A minibinder for ribosomal RNA small subunit methyltransferase J

The target is ribosomal RNA small subunit methyltransferase J from Alphaproteobacteria.

Target sequence: MDFVNGAVAHRLRFGGGRGQDIAKAMGLRGGKTPNIIDATAGLGRDSFLLASLGAQVTMIERSEKMHALLVQGMERAAAEGGELREIIGRMTLLKGDAKDLLPEVSGEAILIDPMHPPRKSSALVKLELRQVREIVGNDDDAADLVRLALRHALNRVVLKWPAKADPIQGIRPCTHQILGKTTRYDVFMTGQG

Starting binder sequence: GAEEMKKLVELLLEGPTSFGMWMLMMLYEQFLEENEDADEEEQKEIDEVVKMFEEALERYMSQ

Co-folded model of the target and the binder:
């Protein structure tokens, strides 16, 4: 059990180039670890990665089932001790709607990862995974959340978006983009910086 | 890749826990994301992983 969980955790932290892209987008550089709000925690994959890089992450999840899964998983992972306990110790989980909570919390960078509609082709089994994590949200809700985040982020808002999709509508153009293979990070700077 | 993911799922099927399942779900999400543009041949191996994970998830959810 423990060595399987360790192997999975290692893969989540070091697999592929994902860590470099999201770290760059969120403003991690030269040992700096901003206070991050993950407004749409989901399974917590991005929060876990960012915390593994040293960031303090406040996670917001409104889904009762997903929140319960996160609580249980994080508590059990912290019980492993060592580096996992340190990583989980940088993660704070809040239950609620990001639209209600963002005005009440303080963060330098806010991460938004709206769930996208299922792909049409060959994805029926991939849709089953979405049911487990209770996929929610739509494009109008995403735009509203981005606009709210832009009013509250001290430094930036980062929108996780499909790499080839048009920019989110109804929002000013992003400042820059970090392009990955299937995922793009649209970065909206909110300060003079 | 697919072979490593199959091995991790097999190990979890031997003794699933809520902790291991959370981590596996995160890794599975990453695996699917990394293989979004798989060709027809690669898709066959991905489909095997999906079937294996579905089996593990069903067992976990029925406890």
């Amino acid at each position: 059990m423990d060595f399987v969980n360790g192997a999975v955790a290692h893969r989540l932290r070091f697999g592929g180039g994902r860590g470099q892209d999201i770290a760059k987008a969120m403003g991690l550089r030269g040992g700096k670890t901003p206070n991050i709000i993950d407004a749409t925690a989901g399974l917590g994959r991005d929060s876990f990665l960012l915390a593994s890089l040293g960031a303090q992450v406040t996670m917001i999840e409104r889904s009762e089932k997903m929140h319960a899964l996160l609580v249980q998983g994080m508590e059990r992972a912290a019980a492993e001790g060592g580096e996992l306990r340190e990583i989980i110790g940088r993660m704070t989980l809040l239950k609620g709607d990001a639209k209600d909570l963002l005005p009440e919390v303080s963060g330098e960078a806010i991460l938004i990862d709206p769930m996208h509609p299922p792909r049409k082709s060959s994805a029926l089994v991939k849709l089953e995974l979405r049911q487990v994590r209770e996929i929610v949200g739509n494009d109008d809700d995403a735009a509203d959340l981005v606009r709210l985040a832009l009013r509250h982020a001290l430094n930036r808002v980062v929108l996780k978006w499909p790499a080839k999709a048009d920019p989110i509508q109804g929002i000013r153009p992003c400042t820059h983009q970090i392009l990955g293979k299937t995922t793009r990070y649209d970065v909206f700077m909110t300060g003079q910086g | 890749g697919a072979e490593e993911m199959k091995k991790l799922v097999e190990l979890l099927l031997e003794g699933p826990t809520s902790f291991g399942m959370w981590m596996l779900m995160m890794l599975y999400e990453q695996f699917l994301e990394e293989n979004e543009d798989a060709d027809e041949e690669e898709q066959k191996e991905i489909d095997e992983v999906v079937k294996m994970f579905e089996e593990a998830l069903e067992r976990y959810m029925s406890q």

Every structure and outcome here comes from comparing computed predictions, and none is measured.

The first design puts valine in place of the binder's Met25, which lies in the second helix against the target's Leu43 and Leu69. The predicted consequence for complex formation is a loss, so the starting binder remains the parent, the best design so far. The variant cannot be placed reliably on the target. Valine branches close to the backbone and may sit poorly in this helix.

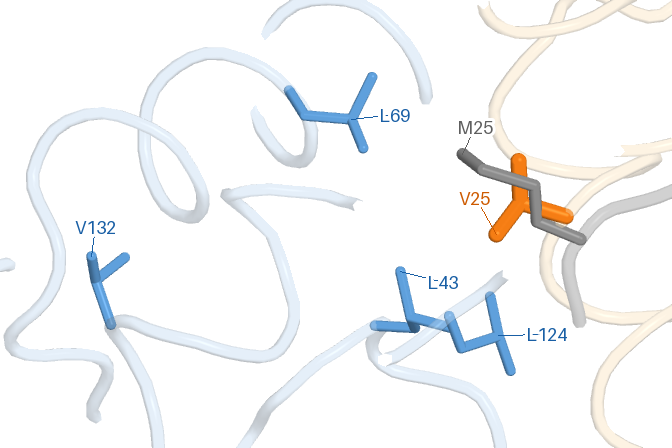
Valine in place of Met25, with the old side chain gray, the new one orange, and target residues Leu43, Leu69, Leu124 and Val132 blue. These views use one predicted model apiece and draw its polar contacts as dashes; the text goes by what most predictions agree on, which may be fewer bonds.

The next design puts tyrosine in place of both Gly1, which grazes the target's Arg11, and Met23, which rests on its Val8 and Phe48. Modelled binding holds steady, and neither swap is kept. Tyr1 lies against the target's Arg11, while Tyr23 hydrogen-bonds to its Phe3 backbone and touches Phe3, Ala9, Leu12 and Phe48. Contacts come and go elsewhere, so gains and losses may cancel.

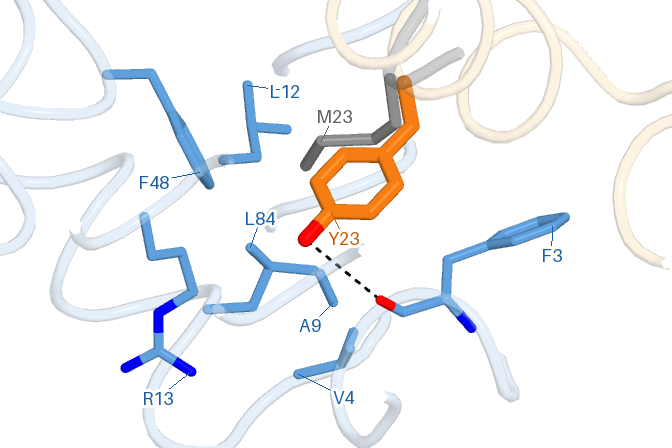
Tyrosine in place of Met23, with target residues including Phe3, Ala9, Leu12 and Phe48.

Aspartate goes in place of Glu36, a binder loop residue touching the target's Arg119 and Thr182. Predicted affinity is maintained, and the parent stays. The shorter Asp36 reaches only Thr182, suggesting that this position's contact with Arg119 contributes little.

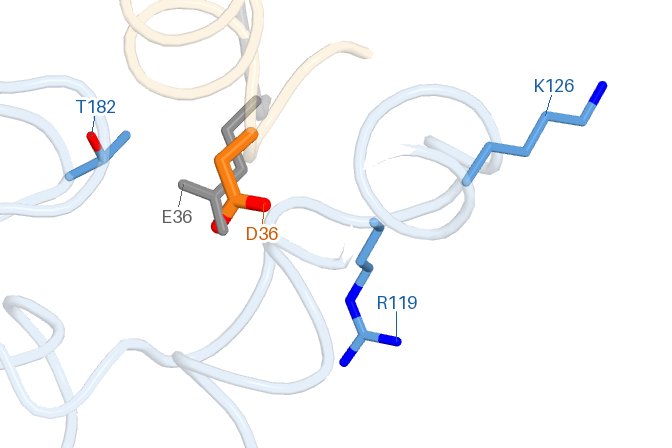
Aspartate in place of Glu36, with target residues Arg119, Lys126 and Thr182.

Another design combines serine in place of Met26 with valine in place of Leu57. Met26 sits among the target's Leu12, Leu43 and Arg45, while Leu57, in the binder's third helix, has no steady partner. The expected consequence for complex formation is a large loss, and both swaps are dropped. No dependable bound arrangement emerges. Losing methionine's nonpolar bulk is a plausible cause, though this pair cannot separate the effects.

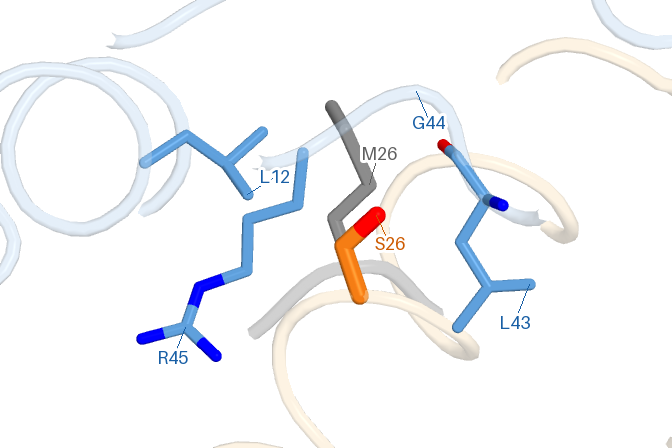
Serine in place of Met26, with target residues Leu12, Leu43, Gly44 and Arg45.

Farther along the second helix, asparagine goes in place of Gln30 and valine in place of Glu33. Gln30 hydrogen-bonds to the target's Arg18; Glu33 forms salt bridges with its Arg45 and Lys160 and a backbone hydrogen bond to Thr182. Modelled binding drops, and the parent stands. Asn30 now hydrogen-bonds to the target's Arg45, while Val33 only brushes the surface. Removing an acid from this basic patch may be the cost, but either swap could contribute.

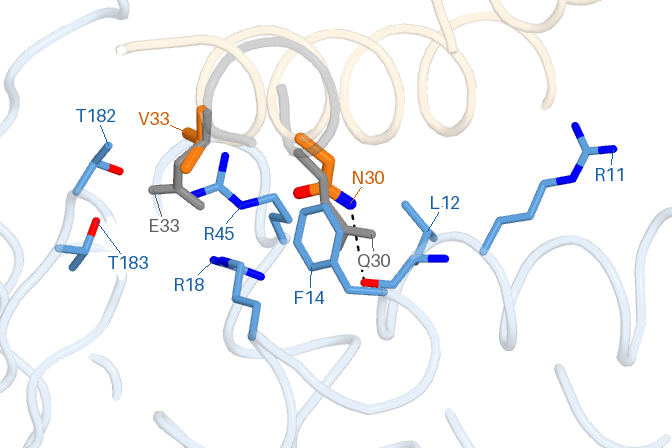
Asparagine in place of Gln30 and valine in place of Glu33, with target residues including Arg18, Arg45 and Thr182.

Histidine in place of Trp22 comes with glycine in place of Met26. The tryptophan hydrogen-bonds to the backbone of the target's Leu43 and nestles among its Leu70, Gly73, Met74 and Ile88; the methionine covers Leu12, Leu43 and Arg45. Predicted affinity decreases sharply relative to the parent, which is retained. The binder finds no convincing position, probably because much of its nonpolar contact surface is gone. Glycine may also loosen the helix.

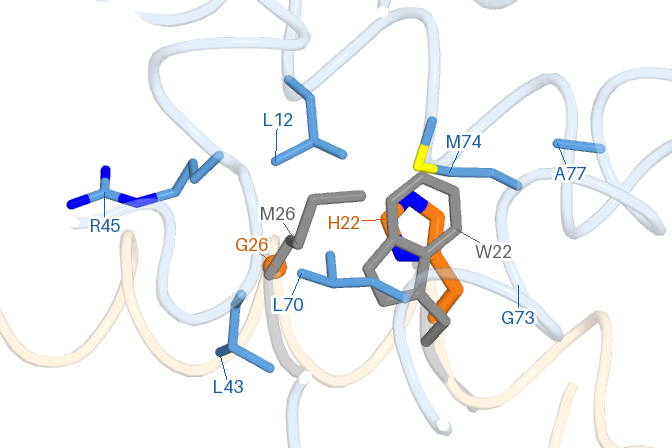
Histidine in place of Trp22 and glycine in place of Met26, laid onto the parent's pose, with target residues including Leu12, Leu43, Leu70 and Met74.

The next design has leucine in place of Glu4, the first helix's salt-bridge partner for the target's Arg11, and glycine in place of Leu32, which has no steady target contact. The computed effect on complex formation is a large loss, and neither is kept. The bound geometry becomes uncertain. The missing charge pair, a second helix made more flexible by glycine, or both could be responsible.

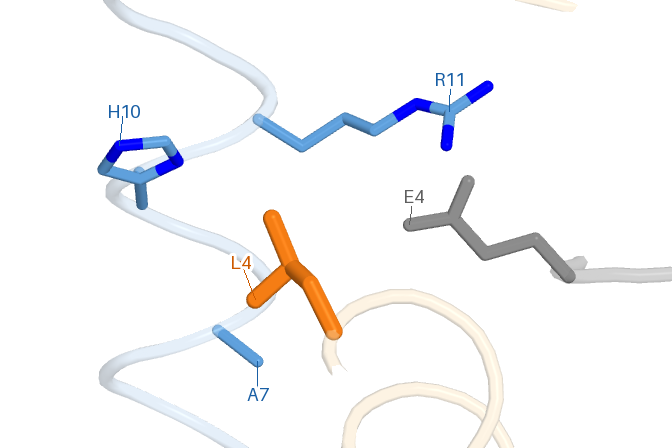
Leucine in place of Glu4, laid onto the parent's pose, with target residues Ala7, His10 and Arg11.

Serine in place of Met26 now appears alone, again replacing the side chain that meets the target's Leu12, Leu43 and Arg45. Modelled binding drops steeply, and methionine stays. With no reliable complex here either, this swap suffices for a large loss without any change at binder position 57. A small polar group presumably cannot fill the space between the target's leucines.

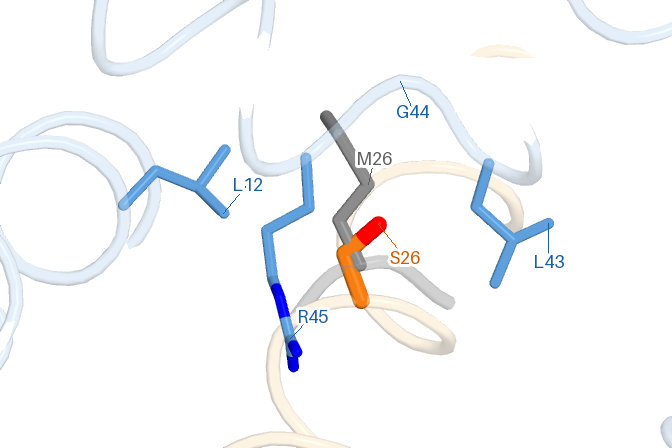
Serine in place of Met26 as a single swap, with target residues Leu12, Leu43, Gly44 and Arg45.

In the loop before the second helix, isoleucine goes in place of Phe19, which touches the target's Asn5, Arg76, Ala77 and Glu80. Predicted affinity increases, and this design becomes the parent. Ile19 keeps only Asn5 and Ala77 as partners, so the contacts do not explain the gain. A smaller side chain may let the loop settle more comfortably.

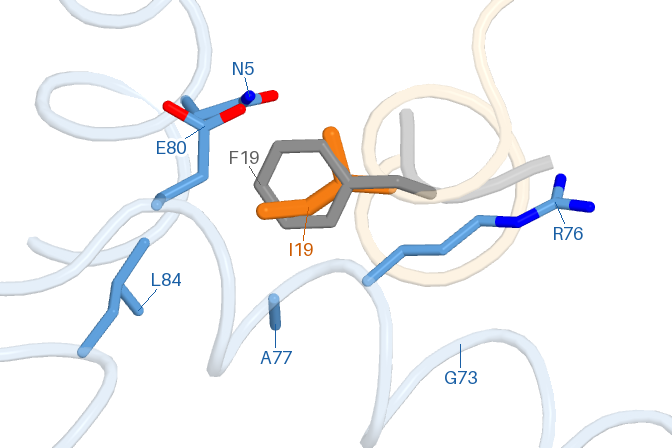
Isoleucine in place of Phe19, with target residues including Asn5, Arg76, Ala77 and Glu80.

Beside it, asparagine goes in place of Gly20, which scarcely reaches the target's Asn5. The predicted consequence for complex formation is a gain, and the swap is carried forward. The backbone of Asn20 hydrogen-bonds to the target's Asn5, and its side chain to the backbone of Gly73. The binder's Ile19 adds a backbone hydrogen bond to the target's Arg76, and Trp22 reaches the target's Met91. The short amide appears to fasten the loop beside the tryptophan's pocket.

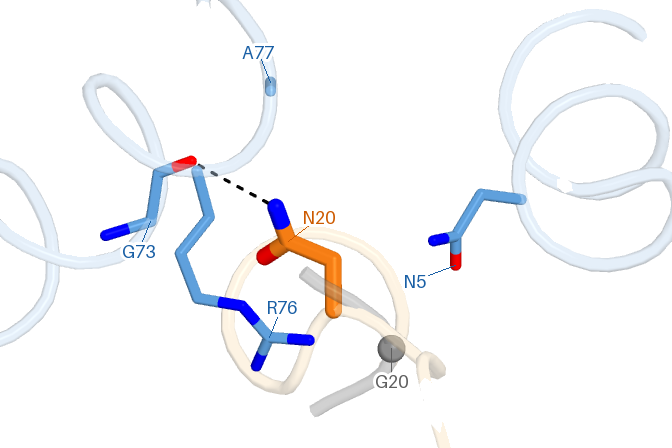
Asparagine in place of Gly20, with target residues Asn5, Gly73, Arg76 and Ala77.

Alanine in place of Met25 is paired with aspartate in place of Glu54. In this parent, Met25 touches the target's Leu43, Leu69 and Leu124, while Glu54, in the third helix, hydrogen-bonds to the target's Ser122 and Ala123. Modelled binding rises, and both swaps join the parent. Ala25 retains the Leu43 contact, and Asp54 hydrogen-bonds along the target's Ser121, Ser122 and Ala123. The binder's Met21 and Tyr28 also pick up the target's Leu69 and Ser121, respectively. The shorter acid may fit this serine stretch better, and alanine suits a helix better than the earlier valine, but neither swap can be credited alone.

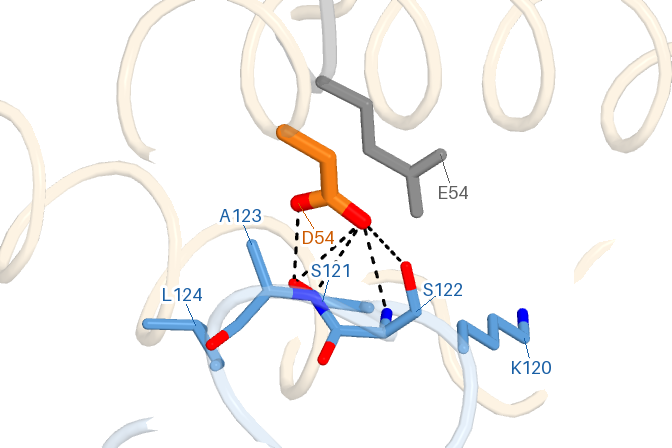
Aspartate in place of Glu54, with target residues Lys120 through Leu124.

The next design puts glutamate in place of the binder's Leu12, a first-helix residue without steady target contact, and glycine in place of Thr17, a loop residue skimming the target's Arg76. Predicted affinity increases over the parent, and both are adopted. Glu12 likewise has no lasting partner, whereas Gly17 makes a backbone hydrogen bond to Arg76, which the binder's Asn20 now touches too. Glycine's flexibility may let the loop approach more closely, though an indirect contribution from glutamate remains possible.

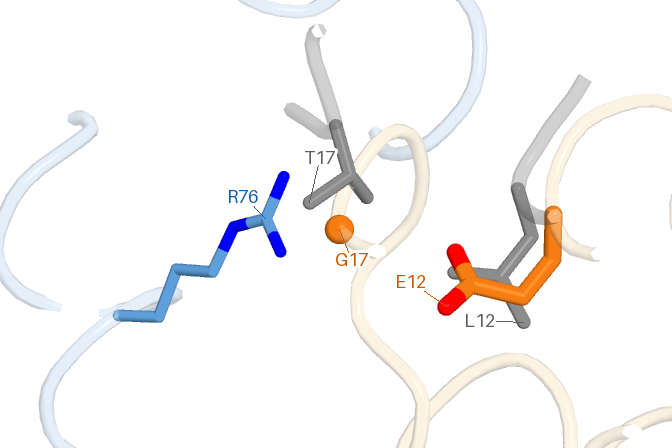
Glycine in place of Thr17 and glutamate in place of the binder's Leu12, with target residue Arg76.

Lysine goes in place of Trp22, whose ring now meets the target's Phe48, Leu69, Leu70, Gly73, Met74, Ile88 and Met91 while bonding to the Leu43 backbone. The expected effect on complex formation is a large loss, so tryptophan remains. The variant has no well-defined placement. A flexible, charged chain is probably a poor substitute for a broad ring in so oily a pocket.

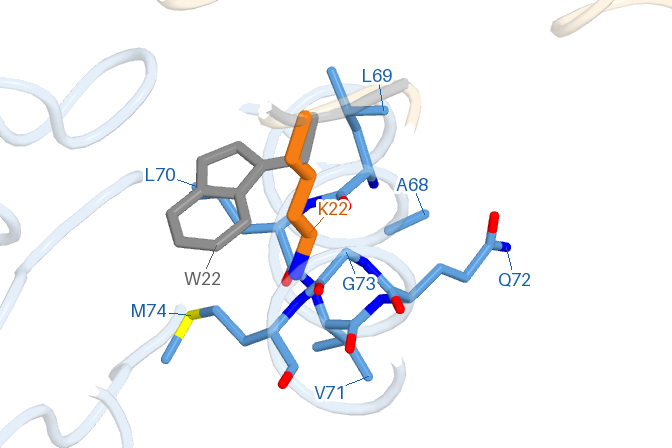
Lysine in place of Trp22, laid onto the parent's pose, with target residues Ala68 through Met74.

Tryptophan in place of Ser18 accompanies valine in place of Met26. The loop serine hardly touches the target's Arg76; the methionine lies against its Leu12, Leu43, Arg45 and Phe48. Modelled binding drops, and the parent is unchanged. Trp18 reaches the target's Met1 and makes a backbone hydrogen bond to Arg76, but Val26 falls short of Phe48, and the binder's Glu29 loses its salt bridge to the target's Arg45. This fits a need for length at position 26, although the added tryptophan may share responsibility.

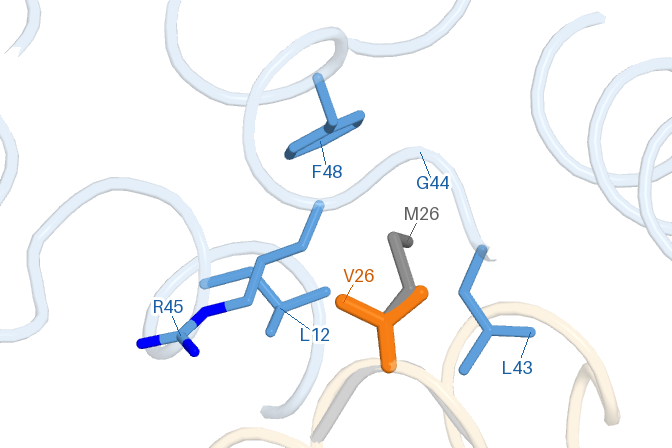
Valine in place of Met26, with target residues Leu12, Leu43, Gly44, Arg45 and Phe48.

Glutamine goes in place of Asn20, which hydrogen-bonds to the target's Asn5 and Gly73 and leans on its Arg76. Predicted affinity decreases, and the parent keeps asparagine. Gln20 makes the same contacts, but Ile19 loses its hydrogen bond to the target's Arg76, and Trp22 parts from the target's Phe48 and Leu69. The extra methylene seems to preserve local bonds at the price of displacing neighbors.

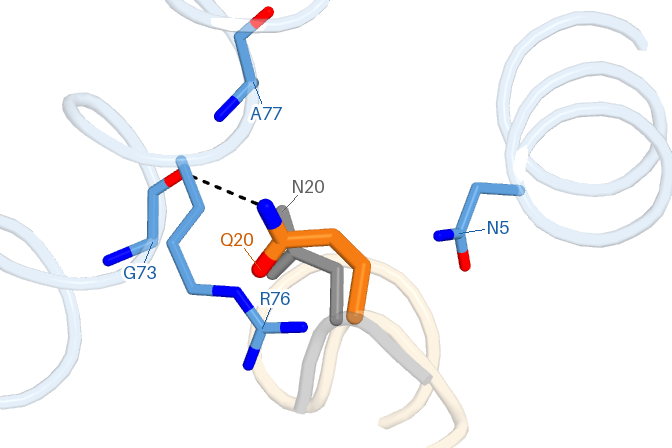
Glutamine in place of Asn20, with target residues Asn5, Gly73, Arg76 and Ala77.

Another design has alanine in place of Leu11, which touches the target's Val4, and lysine in place of Leu57, which now rests on its Ala123. The computed consequence for complex formation is a loss, and neither swap is kept. Ala11 has no steady contact, Lys57 merely grazes the target's Gln131, and the binder shifts, its Tyr28 no longer lying against the target's Ser121 and Leu124. The leucines may steady the edges of the interface, though their separate shares are unknown.

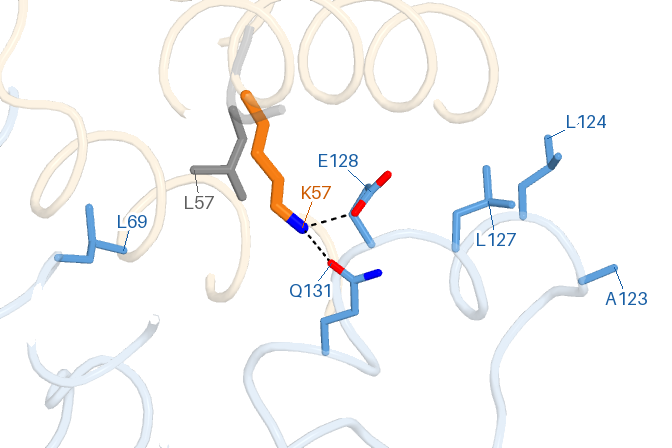
Lysine in place of Leu57, with target residues including Ala123, Leu124, Leu127 and Gln131.

The best design overall carries Glu12, Gly17, Ile19, Asn20, Ala25 and Asp54. It is predicted to bind far better than the starting binder, with a confidently modelled interface.

Its sequence: GAEEMKKLVELELEGPGSINMWMLAMLYEQFLEENEDADEEEQKEIDEVVKMFDEALERYMSQ

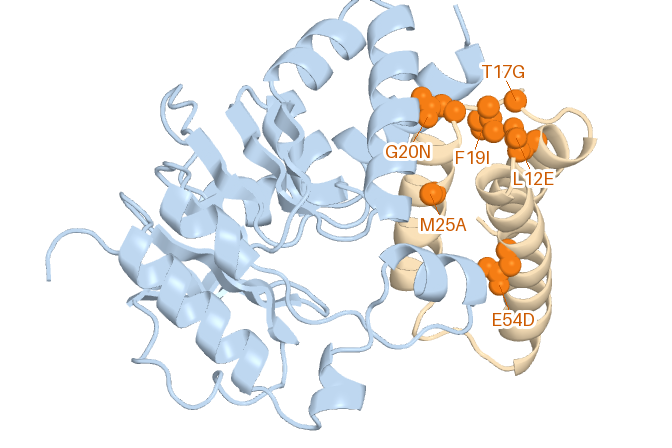
The whole final complex, with the target pale blue, the binder pale orange, and side chains that differ from the start as orange spheres.

For this target, the predictions favor a nonpolar core on the binder's second helix. Position 22 calls for tryptophan, filling the pocket around the target's Leu70, Met74 and Ile88 while bonding to its Leu43 backbone. Position 26 calls for a long nonpolar chain such as methionine, between the target's Leu12, Leu43 and Phe48. The preceding binder loop fares best with glycine at 17, isoleucine at 19 and asparagine at 20, which together offer hydrogen bonds to the target's Asn5, Gly73 and Arg76.

Around this core, where the evidence comes from paired swaps and modelled contacts, the favored design sets acids at positions 4, 29 and 33 against the target's Arg11 and Arg45, and aspartate at 54 against its Ser121 and Ser122. It has alanine at 25 and keeps leucines at 11, 32 and 57. The predictions argue against lysine at 22, a small polar residue at 26, valine at 25 and a longer amide at 20, and more tentatively against glycine within the second helix.